Student: What is the target, and where does the binder sit on it?

Tutor: It is a Bacillota protein containing a type IV restriction endonuclease Mrr domain, and our sequence may be just one domain of it. The binder is a nanobody, modelled against a site made of a helix, short stretches of strand and several loops. All structures and binding changes here are computed, not measured, and reflect how a structure prediction model rates each variant's interface.

Student: The target sequence is: MKAGKELENYVQFVYQKLLDFMDEGAMVSSNVSVIGKSGVKHEFDVYYEFQHLNMRHRIAIECKDWNTPVSKGEVGEFLSKLNDLNNISGMMVAKSGYQEGAKQFAESNGIHLMETKDLPSLGEIVAGVIKEAFLPDEATQGAPFWTLMEIQSGEITGTYFSLPEGKPIVPFFYSKVIAEKMREKLLDAENWVVRGVSQYQLKGFVAQMEVLGVEAAVFYVPYWKEGETDVPMVIIPKEKLKEEYIY

The starting nanobody is: QVQLVESGGGSVQAGGSLRLSCVASGDTFSINIYGWFRQAPGKEREGVAALYTGSGYPYYADSVKGRFTVSLDNAKNTVYLQMNSLKPEDTALYYCAAKRGVVIFYDGTFPGAYWGQGTQVTVSA

Structure prediction before any mutation:
């Protein structure tokens, strides 16, 4: 197998595995042609798309298995393809790195650059895109819930807070205020932030509940009495979450 | 506030077996996932296996699938790594790790984890 084709196959495999989790029927394709806004056909080495928040998100990856650094011109050609499409993120993977001008140009235009030696990191970047679609962020609305997410160095790690029970139980709160009060009582409060759990985040969580043996608890009270150590909660089954809060 | 103590390392001939143990103590109730990691000289630390405590669901690096088995004894708060058909490239310092909270997207890393001191495994050709 040629080294360039091997890289493309690996990237396609990783993306397909990650997207199978989403259960959205997304398919990762290689050597894909996409018609741009101009009517011009553009080819990409690896490509996939999915929907999040009623928007189509497109991801295109160019793989350069060359012995020389990628030039600004090569990044520019890739950028011109991306600009002829809507809602698309671009990544490049190169064997021998990038020229300094290429790095600066890509960064200023939102193109993520990787080298082949960073392939596990490429998997992390793909996972990060999927996590952003299914994990709460600062902008995520707390309808129906709020929860606690781990933060490290200003970045969400993808970890949900778990109550100290004999089984992993993730707390969901109707009230942001109550969620914040629970966070403030933690010894490591600075490692956690309150985030909204919307339809997309809840779908992702429910999909993992059975496989990982995780439960959810709902904290439904609108206020917390000062000095109160116990806040009422209800363990909520996967099917009830799905039936009542996912549409 | 979680302490992890590994044991069971040692020297073995290629094709042999070892069982590593990791005893967890302290605030273990919120530990959701345990992991085994290894670091060979001159290399970065890499994930070897992980075990989700809620369901017992395991994860393995491709290089060890079919040869290594991770397990948990909840009564003893002890995580095991059974290593069979060992190869010289398995030589490394093996670390136990534990992470609080629910990790729904395990990516081979444990940011913010508790770590043990490590136990040496050496596999002779």

Both are numbered sequentially, without an antibody numbering scheme. Taking this nanobody as the current lead, what does F29V do?

Tutor: The binder's Phe29, in CDR1, rests against target Pro164. With valine, predicted affinity is about the same. Val29 contacts target Gly166 instead, and binder Asn32 loses its contact with target Pro168. The aromatic ring seems dispensable here, but nothing is gained, so Phe29 stays.

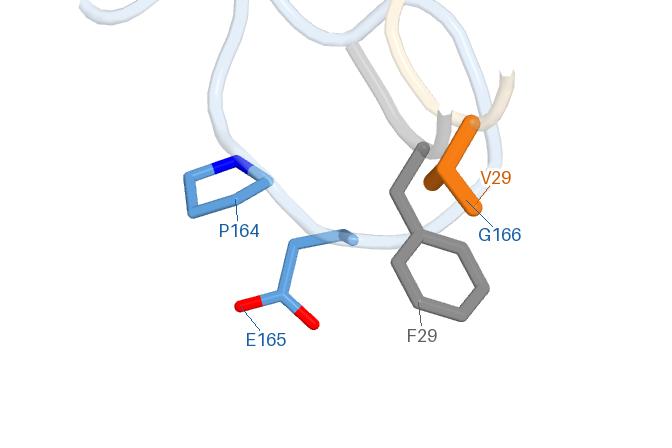
F29V near target Pro164, Glu165 and Gly166, with the old side chain gray, the new one orange and target residues blue. The close-ups each come from a single predicted structure, whose polar contacts are dashed; the text follows the consensus of the predictions, so the two can differ.

Student: What about K99L, in CDR3?

Tutor: Lys99 forms a salt bridge with target Glu150 and lies against Thr159. This design is predicted to bind much more weakly and is set aside. It cannot be placed reliably on the target, so there are no new contacts to read. Leucine has no charge to pair with the glutamate, which is the likely cost.

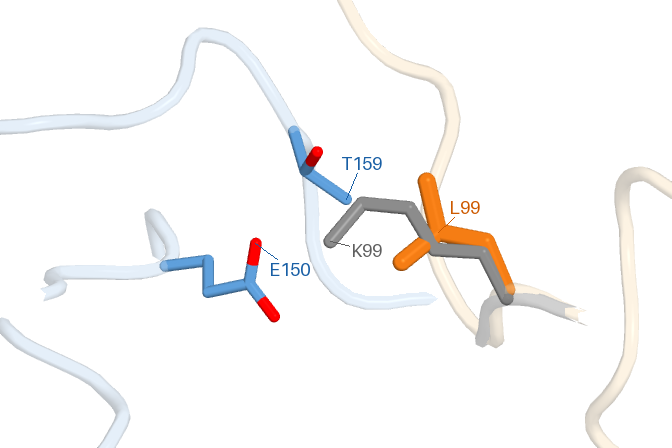
K99L laid onto the earlier design's pose, with target Glu150 and Thr159.

Student: And T109K, in the same loop?

Tutor: Thr109 makes no consistent contact with the target, and the substitution leaves predicted affinity essentially unchanged. Lysine finds no lasting partner either, although binder Val102 picks up target Pro168. The position probably lies outside the working interface. The starting nanobody remains the current lead.

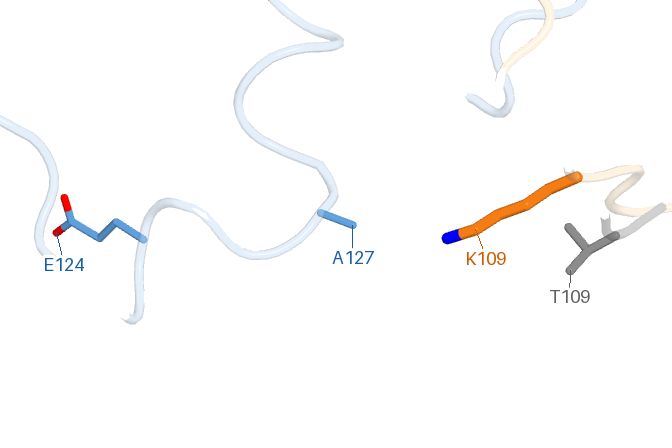
T109K, shown with target Glu124 and Ala127.

Student: What happens with I104L and G112N together?

Tutor: Both are in CDR3. Ile104 sits against target Tyr160 and Gln208, while Gly112 only grazes target Gln152. The design is predicted to bind more tightly and becomes the current lead.

Leu104 keeps both neighbours, reaches Phe205 on the target helix and makes a backbone hydrogen bond to Gln208. Asn112 lies against target Glu150 and hydrogen-bonds to it and to Gln152. Elsewhere, binder Asn32 gains a hydrogen bond to target Ser162, and binder Arg100 loses its salt bridge with target Asp188. Leucine's shape may suit the aromatic patch, and the amide may suit the polar one, but their contributions cannot be separated.

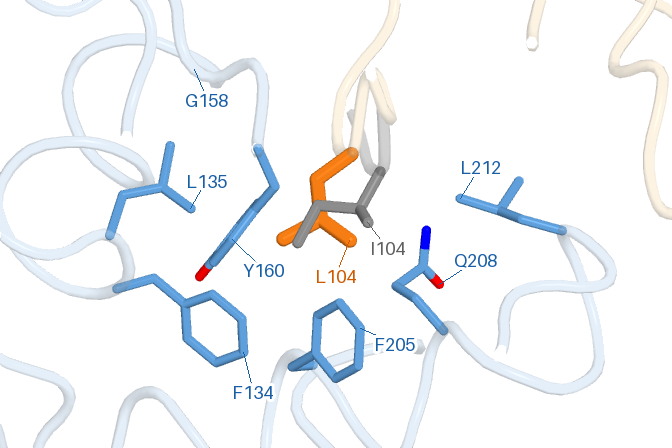
I104L among target residues including Tyr160, Phe205 and Gln208.

Student: With those two carried forward, how do V103T and F105M fare?

Tutor: In CDR3, Val103 brushes target Gly158, Thr159 and Leu212, and Phe105 now leans on target Phe134 and Leu135. Predicted affinity is lower, so neither substitution is kept. Thr103 hydrogen-bonds to Thr159, Met105 contacts target Ile130 instead, and the Arg100 salt bridge returns. The new polar contacts may not repay the lost aromatic packing, though either substitution could be responsible.

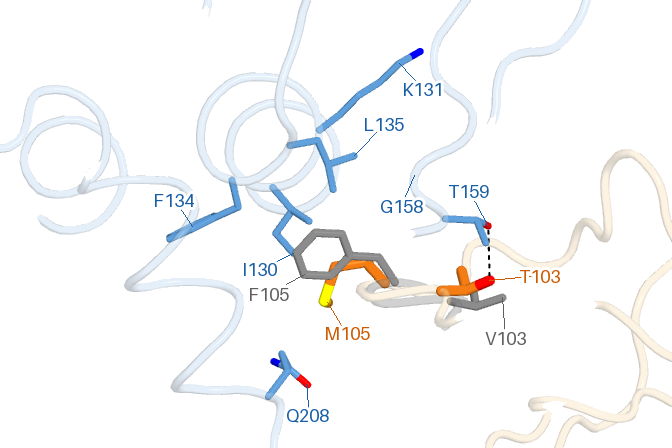
V103T and F105M, with target residues including Ile130, Phe134, Leu135 and Thr159.

Student: What comes of F29P with G101S?

Tutor: In the current lead, Phe29 touches target Pro164 and Gly166, and shares a backbone hydrogen bond with the latter. Gly101, in CDR3, skims target Thr159, Tyr160 and Ser162. The pair has far lower predicted affinity and is dropped. No dependable binding arrangement emerges. Proline restricts the backbone and lacks an amide hydrogen, while serine adds a side chain where room may be scarce, so either could disturb the fit.

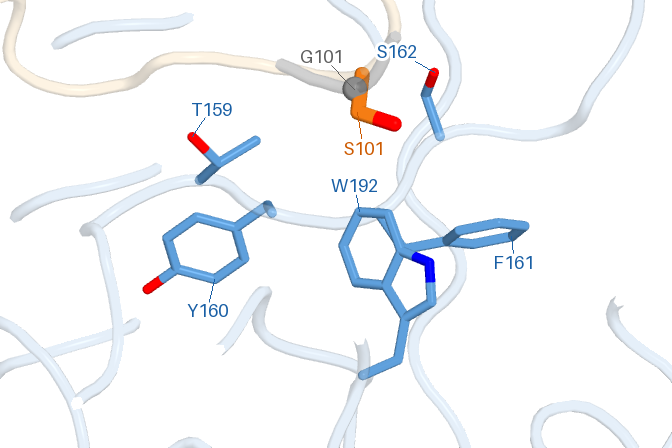
G101S beside target residues including Thr159, Tyr160 and Ser162.

Student: And G101N combined with F105T?

Tutor: These replace the same glycine beside the target loop, and the ring that meets target Phe134 and Leu135. This design is also predicted to bind far more weakly, and the current lead stands. Its placement is again too uncertain to give contacts. Crowding at binder position 101 and lost hydrophobic surface at 105 are both plausible causes.

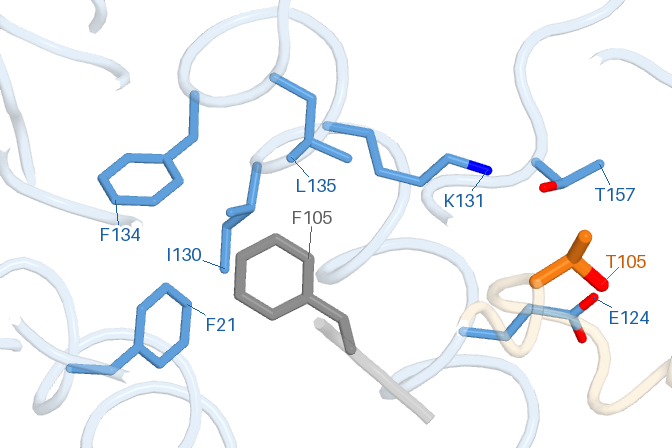
F105T laid onto the earlier design's pose, with target residues including Phe21, Phe134 and Leu135.

Student: What do S55G and V103H do?

Tutor: Ser55, in CDR2, hydrogen-bonds to the backbone of target Val211 and Leu212. It also rests on Leu212, and their backbones share a further bond. Val103 has only its light contacts. Predicted affinity is much lower, and the design is discarded.

The nanobody shifts, Gly55 hardly reaches the helix, and binder Tyr57 loses Val211. His103 meets target Gly158 and hydrogen-bonds to Thr159. Removing the serine hydroxyl may loosen CDR2, or the bulky histidine may displace the binder.

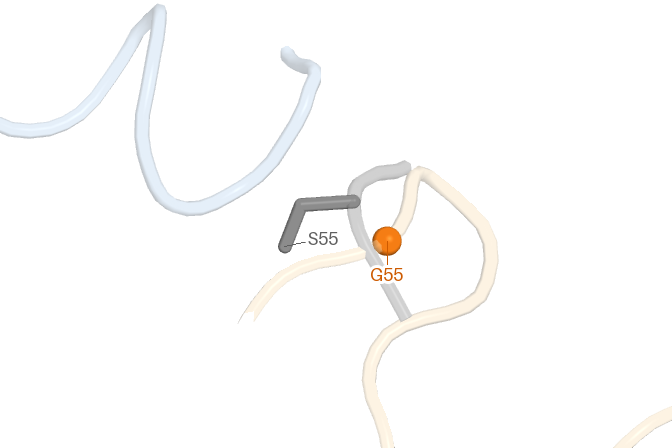
S55G with the old binder laid onto the new pose, and no target residue close enough to draw.

Student: How about N32E with P111E?

Tutor: Asn32, in CDR1, hydrogen-bonds to target Ser162 and touches Pro168. Pro111, in CDR3, rests on target Thr157. With two glutamates, the nanobody is predicted to bind much more weakly, so both are rejected.

Glu32 keeps the contacts asparagine had. Glu111 touches target Gln152 and Thr157 but brings a negative charge close to Glu150. Binder Ser55 loses its backbone-to-backbone bond, and Arg100 regains its bridge. Repulsion from Glu150 is a reasonable suspect, though P111E is not tested alone.

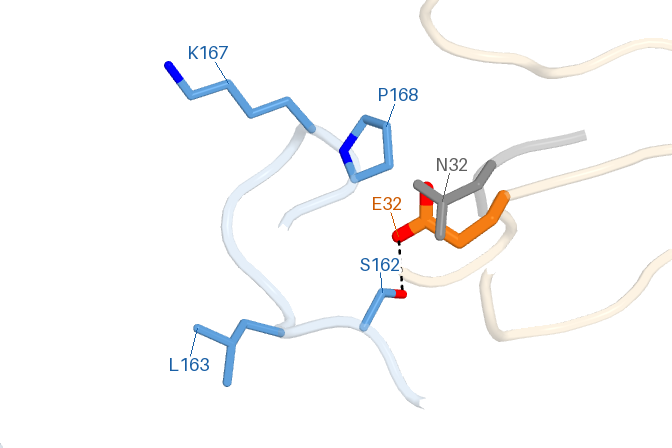
N32E with target Ser162, Leu163, Lys167 and Pro168.

Student: What does Y52V do by itself?

Tutor: Tyr52, in CDR2, lies against target Leu212. Predicted affinity is lower with valine, so tyrosine stays. Val52 scarcely reaches that leucine. Ser55 loses its backbone-to-backbone bond and Asn112 its bond to target Gln152, while the Arg100 bridge and Val102's contact with target Pro168 appear. Valine is hydrophobic, but probably too short to cover Leu212.

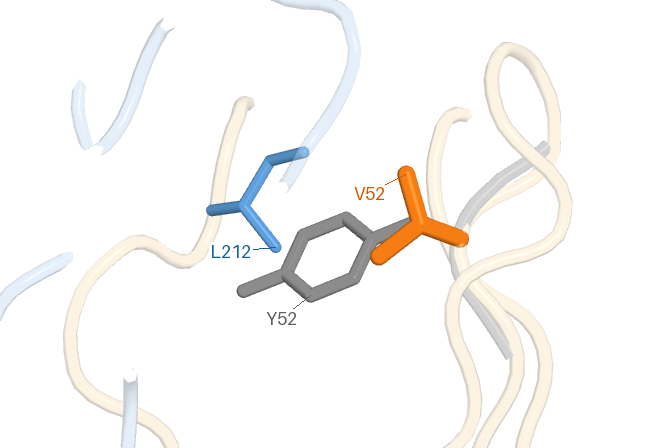
Y52V and target Leu212, with the old binder laid onto the new pose.

Student: And S55W?

Tutor: This replaces the serine bonded to the backbone of target Val211 and Leu212. The design is predicted to bind far more weakly and is not kept. Trp55 makes only glancing contacts along target Glu210 to Gly213. Binder Tyr57 loses Val211, Asn32 its bond to Ser162 and Asn112 its bond to Gln152, although the Arg100 bridge returns. A helix end exposes backbone carbonyls, which a small hydroxyl probably suits better than a large ring or, as with glycine, no side chain.

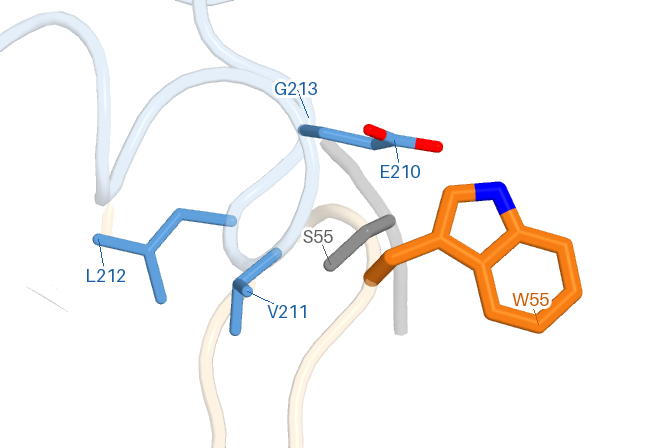
S55W beside target Glu210, Val211, Leu212 and Gly213.

Student: What about its neighbour, G54A?

Tutor: Gly54 lightly touches target Pro168, Leu212 and Gly213. With alanine, predicted affinity is higher, and this design becomes the current lead. Ala54 settles against Pro168 and Gly213, suggesting that its methyl group fills a small gap. Ser55 loses its backbone-to-backbone bond with Leu212 here too, so that particular bond appears dispensable.

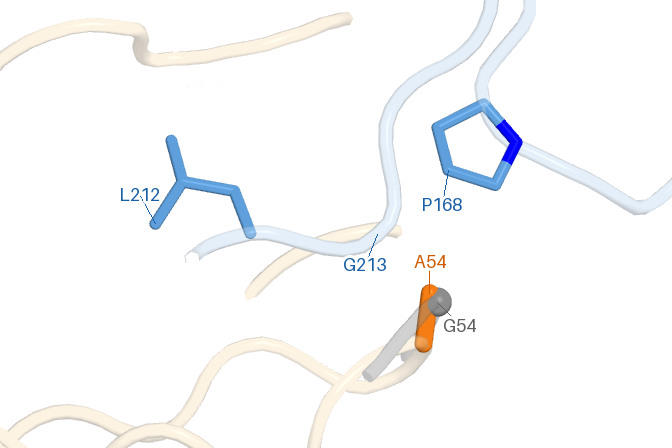
G54A with target Pro168, Leu212 and Gly213.

Student: Keeping Ala54, what does G101N do alone?

Tutor: Gly101 still just brushes target Thr159, Tyr160 and Ser162. Asparagine gives far lower predicted affinity, so glycine is retained. Asn101 contacts target Phe161 and Trp192 and hydrogen-bonds to Ser162, including its backbone. But the nanobody moves: Asn32 loses Ser162 and Pro168, and Asn112 loses its bond to Gln152. The side chain seems to win local contacts at the expense of the wider fit, consistent with both earlier designs that replace this glycine.

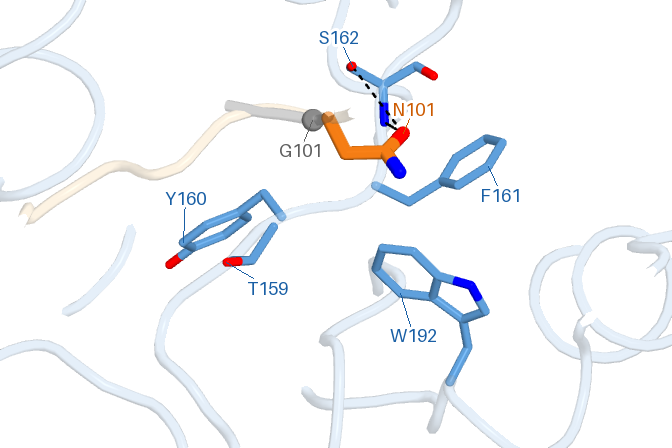
G101N among target residues including Phe161, Ser162 and Trp192.

Student: How does K99I fare?

Tutor: Lys99 still pairs with target Glu150 and lies against Thr159. The isoleucine design is predicted to bind much more weakly and is set aside. The binder shifts, and Ile99 holds no consistent target contact. As with leucine, a hydrophobic side chain apparently cannot replace lysine's reach and charge.

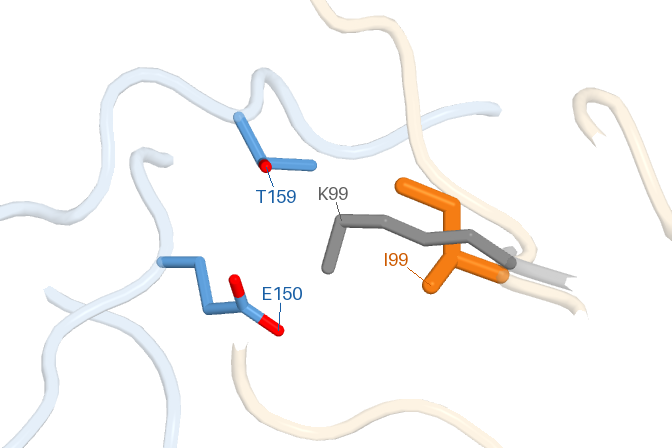
K99I with target Glu150 and Thr159.

Student: Which design comes out best overall?

Tutor: The one carrying G54A, I104L and G112N. It is predicted to bind much more tightly than the starting nanobody, with moderate confidence in the modelled interface.

Its sequence is: QVQLVESGGGSVQAGGSLRLSCVASGDTFSINIYGWFRQAPGKEREGVAALYTASGYPYYADSVKGRFTVSLDNAKNTVYLQMNSLKPEDTALYYCAAKRGVVLFYDGTFPNAYWGQGTQVTVSA

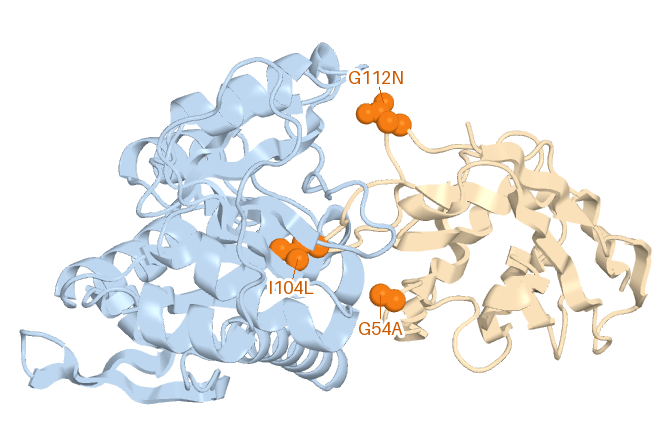
The final complex, with the target pale blue, the binder pale orange and the side chains from G54A, I104L and G112N as orange spheres.

Student: So what does this target want from a binder?

Tutor: In CDR3, the predictions favor a positive Lys99 facing target Glu150, and glycine at 101. Beside it, Val102 pairs its backbone with target Tyr160 and contacts Val170 and Val214, though it is never varied. They also favor, as a pair, hydrophobic Leu104 against target Tyr160, Phe205 and Gln208, and polar Asn112 bonding to Glu150 and Gln152.

In CDR2, they favor the large ring of Tyr52 on target Leu212, a small Ala54 against Pro168 and Gly213, and the Ser55 hydroxyl at the end of the helix.

They argue against hydrophobic replacements for Lys99, added bulk at 55 or 101, a short side chain at 52 and, less certainly, negative charge near target Glu150. Judge each new contact by the whole fit: the bridge from binder Arg100 to target Asp188 appears in several designs with lower predicted affinity, and the best design does without it.